The target is a bacterial protein of the 2-oxoglutarate-Fe(II)-dependent oxygenase superfamily, and the binder is an 80-residue minibinder. Every structure here is a computer model, and every effect on binding is predicted from such models rather than measured.

Target: MLLATAAWPLAFDMYLLRFSVGDEIPPHQDQVNNGEHHRVNIILKHAKEGGLFICHDAIYDSSRIKYFRPDQSVHQVTKIIQGSRYVFSIGWNRKA

Starting design: MSEALKKFLEAAKEILKEMKEDDDDDDKGPMVLGFTNDENGKSSPWYIDDKNGKPKVIIGDELPEEVLEAAAKALKALAQ

Structure prediction before any mutation:
């Protein structure tokens, strides 16, 4: 049972990710139907070329901060062509 | 702050030092440092450096197999 929404957050995850040349996340939507799935990605270092986050209906999308619903929205990261991309990512579930 | 969260933050600090020194050479490969907090408040940090194809927990408490399998799938998708 998730207790996070009343005492945010008890049920959450965090990632620190490095994407290297050739890495990508193809367009997809997470298959989760247990409440609302929320994610904030903070881009700590952009790749020199490629590695672009694309989510057309993101709630907030600036150069370094992406907030979106992975369960509702198609999202992707394009292939890294040069350099490395570092991301800090926080996800949580909210019961509706 | 839980002990698991402290371990995650300590590992993150080392990775951020590597980031500052990363001059965009391609030899480091993909990496994932993660932290999960379950519904009972149990927290486990984990680290996967999949240069050789198999995920391992390098720091923190052992994770459930389901979490390790999900991390391995995500890491393989990133290596595409």
């Amino acid at each position: 049972m998730l207790l996070a929404t009343a005492a945010w957050p008890l049920a959450f995850d965090m990632y620190l990710l490095r994407f290297s040349v050739g890495d990508e996340i193809p367009p997809h939507q997470d298959q989760v139907n247990n409440g609302e799935h929320h994610r904030v990605n903070i881009i700590l270092k952009h790749a020199k070329e490629g590695g672009l986050f694309i989510c057309h209906d993101a709630i907030y999308d600036s150069s370094r901060i992406k907030y979106f619903r992975p369960d509702q929205s198609v999202h992707q990261v394009t292939k890294i062509i040069q350099g490395s991309r570092y991301v800090f990512s926080i996800g949580w579930n909210r019961k509706a | 702050m839980s002990e698991a969260l402290k371990k995650f933050l300590e590992a993150a600090k080392e990775i951020l030092k590597e980031m500052k020194e990363d001059d965009d050479d391609d030899d480091k490969g993909p990496m994932v440092l993660g932290f999960t907090n379950d519904e009972n408040g149990k927290s486990s940090p984990w680290y996967i450096d999949d240069k050789n194809g198999k995920p391992k927990v390098i720091i923190g408490d052992e994770l459930p197999e389901e979490v390790l399998e999900a991390a391995a799938k995500a890491l393989k998708a990133l290596a595409q």

The binder lays its first strand alongside a target strand, with its Met31, Leu33, Phe35 and Asn37 forming backbone hydrogen bonds to the target's Arg18, Leu16, Met14 and Phe12, respectively. Its first helix covers the neighbouring surface with Phe8, Ile15, Leu16 and Met19, and the loop between helix and strand adds polar contacts. Each mutant is made from, and compared with, the best design so far, which we call the reference. Substitutions are always in the binder.

Can you tell me what Phe8 to Val, Val32 to Phe and Glu39 to Ile do to predicted affinity? They lower it sharply, and the mutant finds no reliable placement. In the reference, Phe8 rests against the target's Met14 and Phe88, Val32 meets the target's Leu17, and Glu39 has no lasting partner. Losing one ring may leave a hollow while adding another crowds the strand, but we cannot separate these effects.

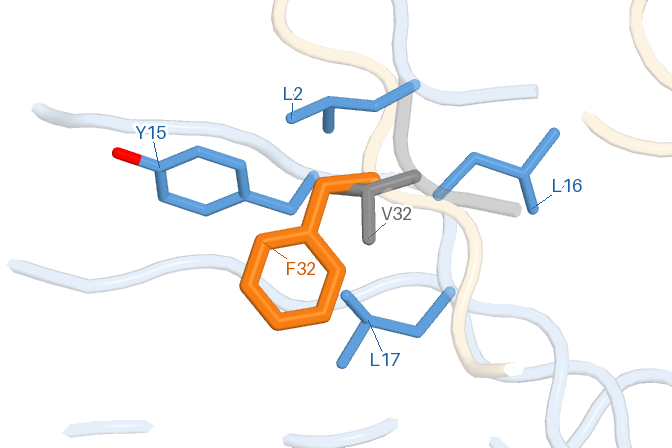
Val32 to Phe near the target's Tyr15, Leu16 and Leu17, with the old side chain gray, the new one orange and target residues blue. Each close-up shows one of several predicted models, with close polar atoms joined by dashes; the description keeps to bonds found in a majority of the models.

Where does a mutant with Pro30 to Ala and Leu78 to Ala land relative to the reference? Far below it in predicted binding, with no dependable pose. Pro30 only grazes the target, but its ring restricts the backbone where the pairing strand begins. Leu78, in the second helix, lies against the target's Phe19 and Ile25. Added flexibility or lost hydrophobic contact could be responsible.

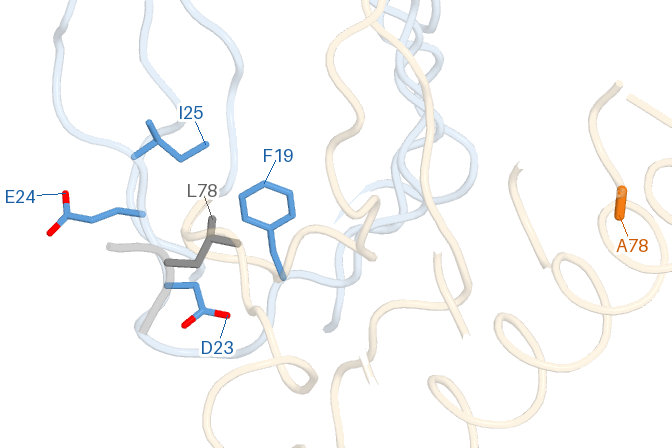
Leu78 to Ala, overlaid on the reference pose, near the target's Phe19, Asp23 and Ile25.

Is a mutant with Phe35 to Tyr, Ala79 to Asn and Gln80 to Arg a stronger binder? No, it is predicted to be much weaker, and its position is uncertain. Phe35 sits against the target's Phe12 and Met14, where a hydroxyl might be buried without a partner. The other two residues merely skim the target, although that does not clear them.

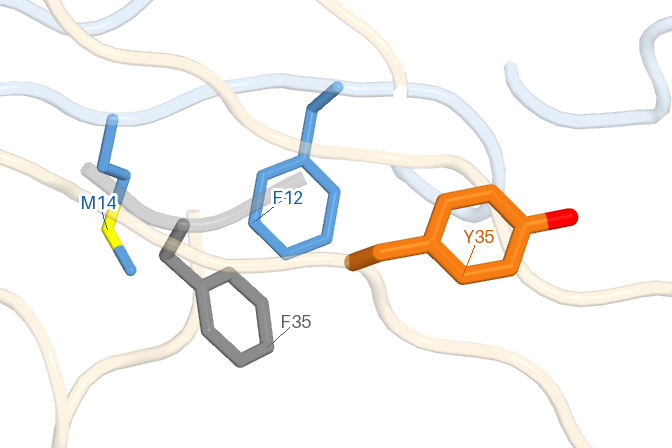
Phe35 to Tyr, overlaid on the reference pose, beside the target's Phe12 and Met14.

What do Ala12 to Arg, Leu16 to Val and Glu39 to Leu do to affinity? They lower the prediction greatly, leaving no settled complex. The binder's Leu16 leans on the target's Leu16, which Ala12 also brushes. A long charged side chain beside that oily patch, and a shorter one over it, both seem poor fits. Glu39 has no regular contact to lose.

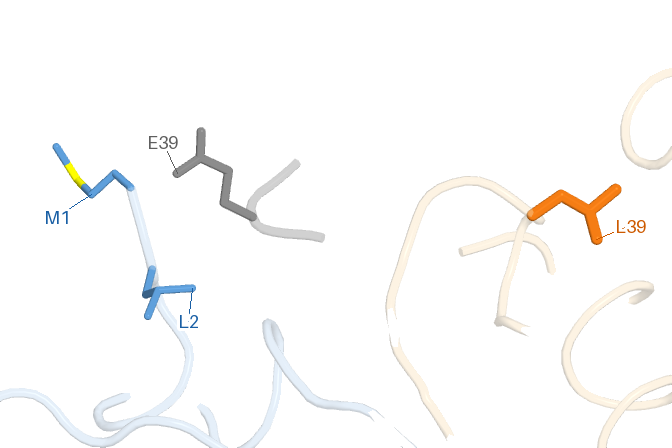
Glu39 to Leu, overlaid on the reference pose, near the target's Met1 and Leu2.

Where does Glu18 to Leu with Leu78 to Ala land? About on par in predicted binding, so the reference stays. Glu18 gives up its salt bridge to the target's Arg18, and the leucine just brushes the target's Tyr86. Ala78 no longer reaches the target's Phe19 and Ile25. Neither interaction appears essential, which turns suspicion for the earlier loss toward Pro30 to Ala without proving it.

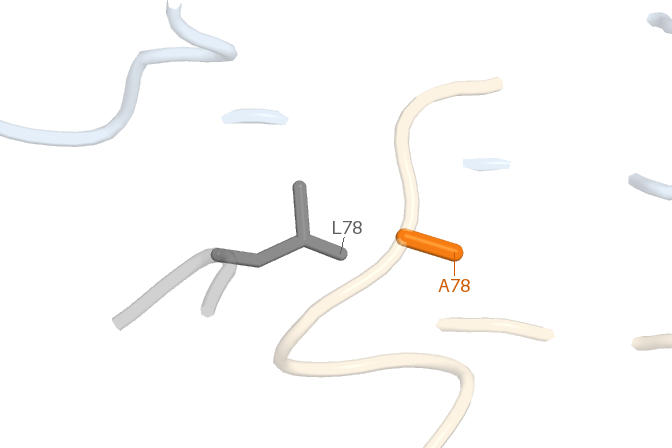
Leu78 to Ala, with the reference overlaid on the new pose and no target residue near enough to draw.

Does Met31 to Leu with Trp46 to Tyr make a stronger binder? Yes, it is predicted to be stronger, and it becomes the reference. Leu31 keeps methionine's backbone pairing and side-chain contact with the target's Arg18. On the second strand, Trp46 rests against the target's Tyr15, whereas Tyr46 hydrogen-bonds to it. That bond may help, as may the less flexible leucine, but neither is tested alone.

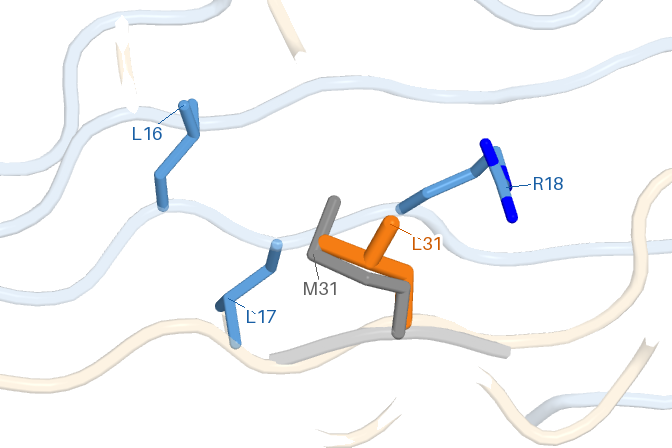
Met31 to Leu beside the target's Leu16, Leu17 and Arg18.

What happens to affinity with Ala12 to Leu and Gly29 to Tyr? It is predicted to fall steeply, and no convincing pose emerges. The backbone of Gly29 hydrogen-bonds to the target's Arg18 and Ser20. Glycine permits close approaches and unusual turns, which tyrosine may obstruct. Leucine at position 12 also adds bulk near the target's Leu16.

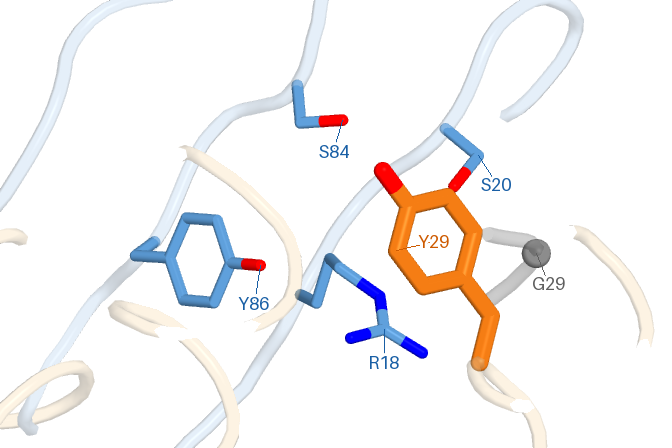
Gly29 to Tyr, overlaid on the reference pose, near the target's Arg18, Ser20 and Tyr86.

Where do Leu31 to Gln, Gly34 to Met and Gln80 to Tyr put the design? Far below the reference in the prediction, without a trustworthy placement. Glutamine puts a polar group where Leu31 meets the target's Arg18. Gly34 passes the target's Met14 and Tyr15, perhaps with little room for a side chain. Gln80 has no consistent partner here, so the strand substitutions are the likelier causes.

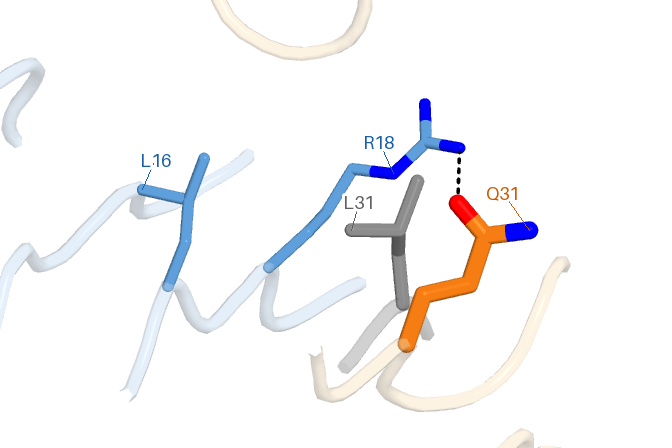
Leu31 to Gln beside the target's Leu16 and Arg18.

Is binding stronger with Asp24 to Leu, Asp38 to Glu and Glu39 to Asp? No, it is predicted to be far weaker, and the pose is unresolved. Asp24 forms a salt bridge with the target's Lys45 and a hydrogen bond to the backbone of its Ser84, and a leucine side chain can do neither. The other substitutions keep their charge at the fringe of the interface, making position 24 the natural suspect.

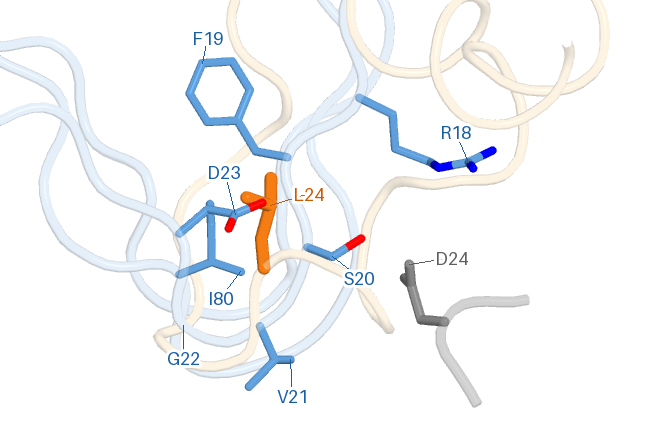
Asp24 to Leu, overlaid on the reference pose, near the target's Arg18, Ser20 and Asp23.

Can you tell me what Ala12 to Ser, Leu31 to Ala and Ala79 to Leu do to predicted affinity? They lower it, and the binder shifts on the target. Ser12 still brushes the target's Leu16, Ala31 retains its pairing and contact with the target's Arg18, and position 79 stays without a firm partner. The smaller side chain at 31 may brace the strand less well, but these contacts do not explain the loss.

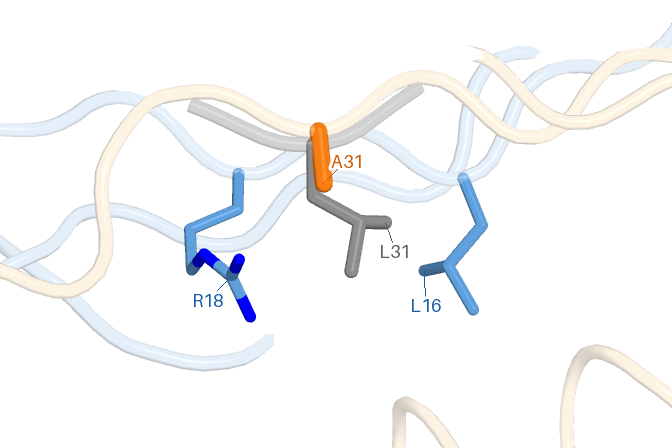
Leu31 to Ala beside the target's Leu16 and Arg18.

Where does a mutant with Gly29 to Asn, Phe35 to Lys and Ala79 to Asn land? Far below the reference in predicted binding, with no clear docking position. Lysine brings a charge to the hydrophobic surface of the target's Phe12 and Met14, and asparagine may disturb the backbone hydrogen bonds of Gly29. Ala79 has no stable contact. Both substitutions tried at 29, and both at 35, accompany large losses, though always alongside others.

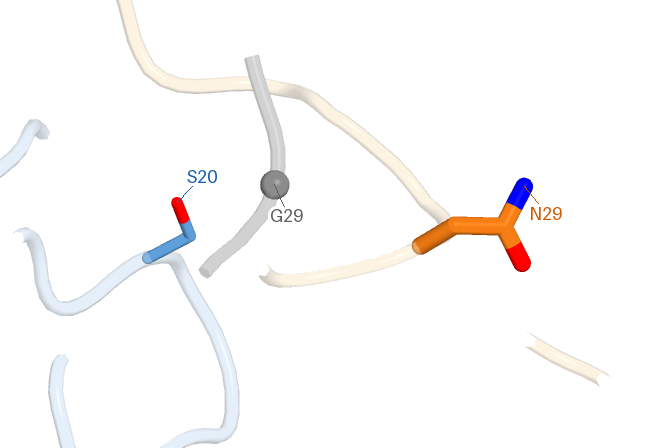
Gly29 to Asn, overlaid on the reference pose, near the target's Ser20.

Do Glu18 to Gln, Pro30 to Glu and Ala79 to Pro strengthen binding? No, the mutant is predicted to be much weaker and cannot be placed reliably. Glutamine removes the charge that pairs with the target's Arg18, yet leucine here was tolerated. Pro30 makes only glancing contact, and Ala79 nothing lasting. Proline could distort the end of the second helix, but the contacts do not identify a cause.

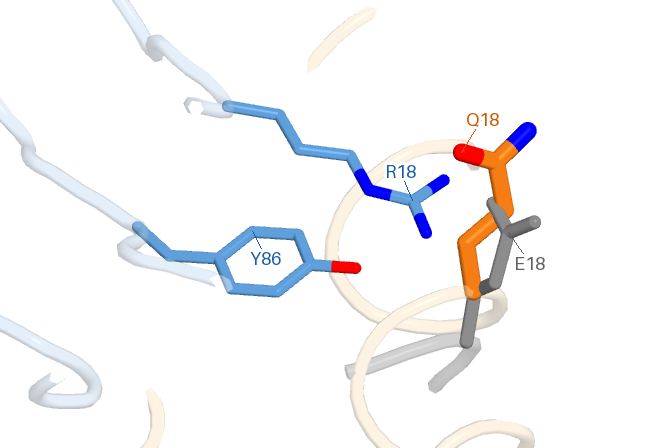
Glu18 to Gln near the target's Arg18 and Tyr86.

What do Glu18 to Lys and Lys28 to Arg do to affinity? They lower it greatly in the prediction. The salt bridge to the target's Arg18 disappears, and Arg28 puts a like charge close to that residue while its backbone hydrogen bond moves from there to the target's Ser20. The binder's Asp24 also trades the target's Lys45 for Lys48. Since losing the bridge was tolerable before, repulsion and the rearranged loop are likelier explanations.

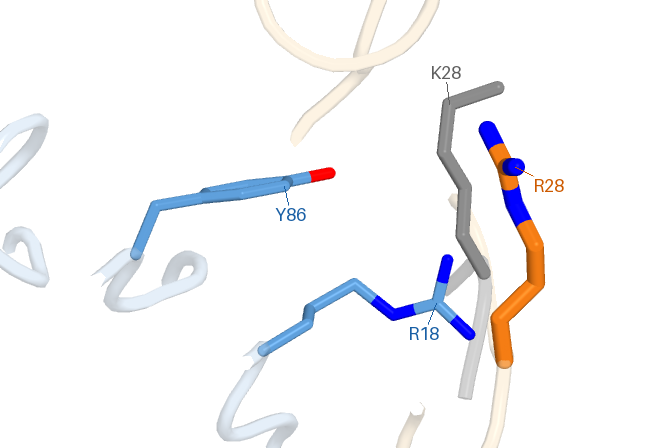
Lys28 to Arg near the target's Arg18 and Tyr86.

Where do Pro45 to Val, Asp49 to Glu and Leu78 to Met leave the design? Above the reference in predicted binding, so all three are carried forward. None of these positions has a consistent contact beforehand, Leu78 included by now. The longer Glu49 reaches the target's Arg18 to form a salt bridge, and the backbone of Met78 hydrogen-bonds to the target's Arg39. Val45 still has no regular partner. Elsewhere, the binder's Glu39 and Lys76 gain salt bridges to the target's Lys95 and Asp23, respectively, so the benefit may be spread widely.

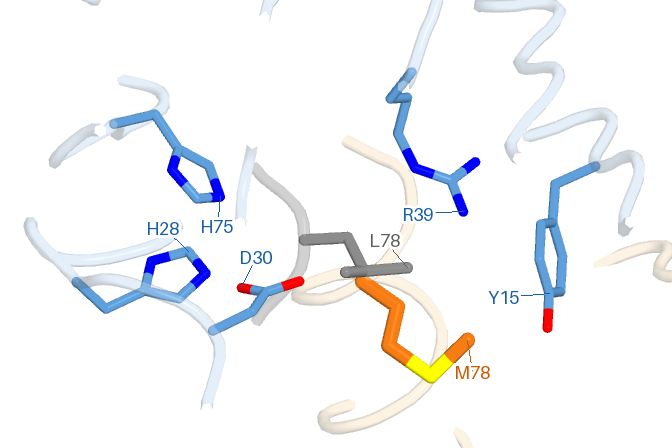
Leu78 to Met among the target's Tyr15, His28, Asp30, Arg39 and His75.

Is a mutant with Ala12 to Leu, Asn37 to Gly and Glu49 to Met stronger? No, it is predicted to be far weaker. Leu12 gains contact with the target's Leu16 and Phe88, but the binder's own Leu16 loses its hold. Gly37 lacks asparagine's hydrogen bonds to the target's Leu10 and Phe12, and Met49 cannot keep the bridge to the target's Arg18. A frayed strand end and a lost charge pair plausibly outweigh the new hydrophobic contact.

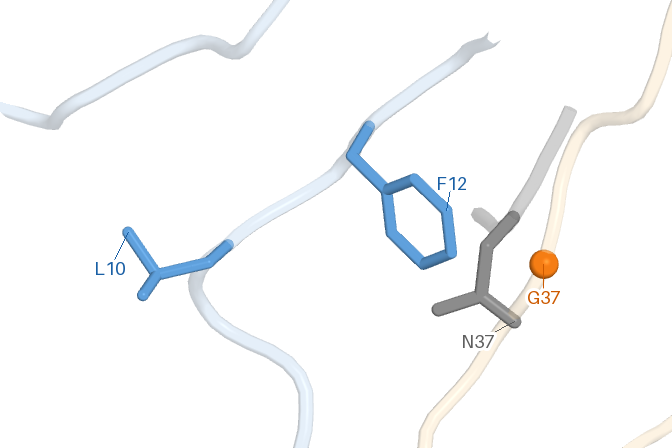
Asn37 to Gly beside the target's Leu10 and Phe12.

What do Pro30 to Glu, Leu63 to Met and Val67 to Thr do to predicted affinity? They raise it, and this mutant becomes the reference. Where proline only grazed the target's Asp23, Glu30 lies against it despite their like charges. Positions 63 and 67 make no persistent target contact before or after. The binder's Lys76 gains contact with the target's Phe19, while Gly29 loses its bond to the target's Ser20. The contacts do not clearly explain the gain, but proline at 30 is evidently dispensable.

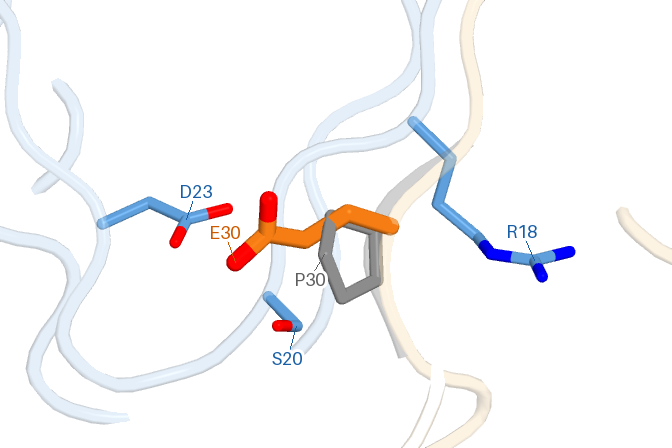
Pro30 to Glu near the target's Arg18, Ser20 and Asp23.

Where does a mutant with Leu5 to Phe, Asp22 to Lys and Leu33 to Gln land? Far below the reference in the prediction, with no credible pose. Asp22 hydrogen-bonds to the target's Ser84 and Tyr86, and lysine reverses its charge near a basic surface. Glutamine makes position 33 polar where it covers the target's Leu16. Either could be costly, as could extra bulk at Leu5, which skims the target's Met14.

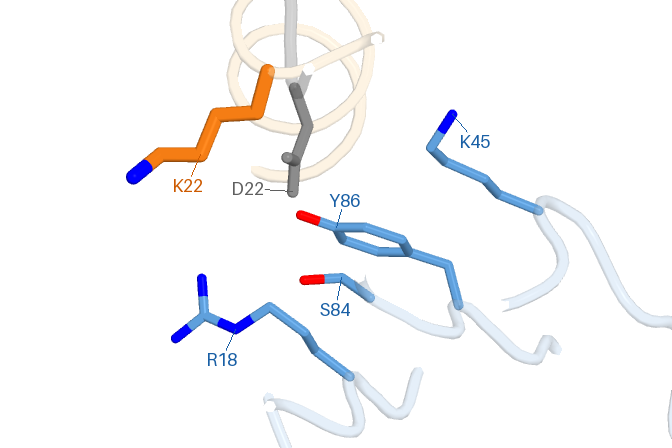
Asp22 to Lys near the target's Arg18, Lys45, Ser84 and Tyr86.

Do Leu31 to Phe, Gly34 to Ala and Met78 to Leu give a stronger binder? No, a much weaker one is predicted, with no well-defined placement. Leu31 fits against the target's Leu17 and Arg18, and Gly34 passes its Met14 and Tyr15, so enlarging either might push the paired strands apart. Met78 bonds to the target's Arg39 through its backbone, and leucine served here in earlier references, making it a less obvious cause.

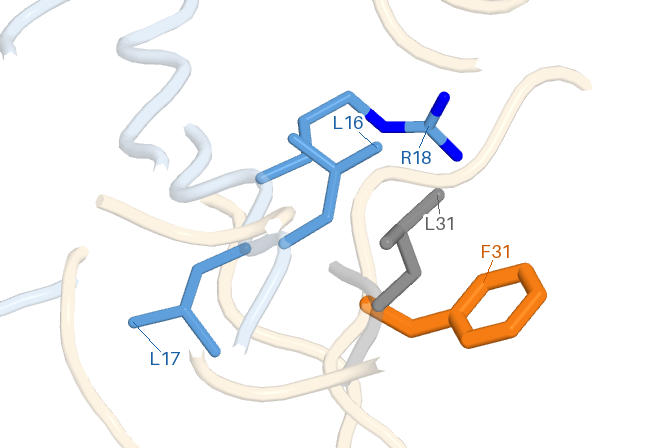
Leu31 to Phe, overlaid on the reference pose, beside the target's Leu16, Leu17 and Arg18.

The best design is therefore the reference that gained Glu30, Met63 and Thr67, and which also carries Leu31, Val45, Tyr46, Glu49 and Met78. It is predicted to bind far better than the start, with a confidently modelled interface.

Final design: MSEALKKFLEAAKEILKEMKEDDDDDDKGELVLGFTNDENGKSSVYYIEDKNGKPKVIIGDEMPEETLEAAAKALKAMAQ

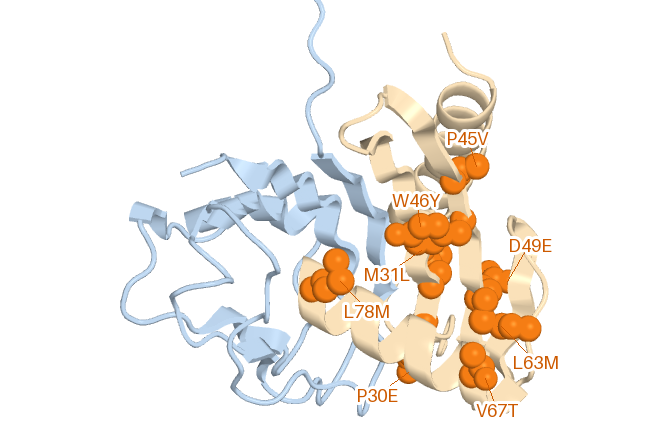
The final complex, with the target pale blue, the binder pale orange and side chains that differ from the start as orange spheres.

So what does this target want? The predictions favor an intact strand paired with its residues 12 to 18, carrying leucines at binder positions 31 and 33, Val32, Phe35 and Asn37, and glycines at 29 and 34. They favor hydrophobic side chains at 8, 15, 16 and 19 to cover the target's Met14, Leu16, Tyr86 and Phe88. Acidic partners suit the basic rim, with the binder's Asp24 facing the target's Lys45 and Glu49 facing its Arg18, while Asp22 hydrogen-bonds to its Ser84 and Tyr86. The binder's Tyr46 bonds to the target's Tyr15, and the binder's last residues add backbone hydrogen bonds to the target's His28, Arg39, Asn41, Arg85 and Ser89.

Because substitutions always come in groups, these preferences remain inferences. The predictions lean against extra bulk along the pairing strand, polar groups on the hydrophobic patches and added positive charge near the target's Arg18.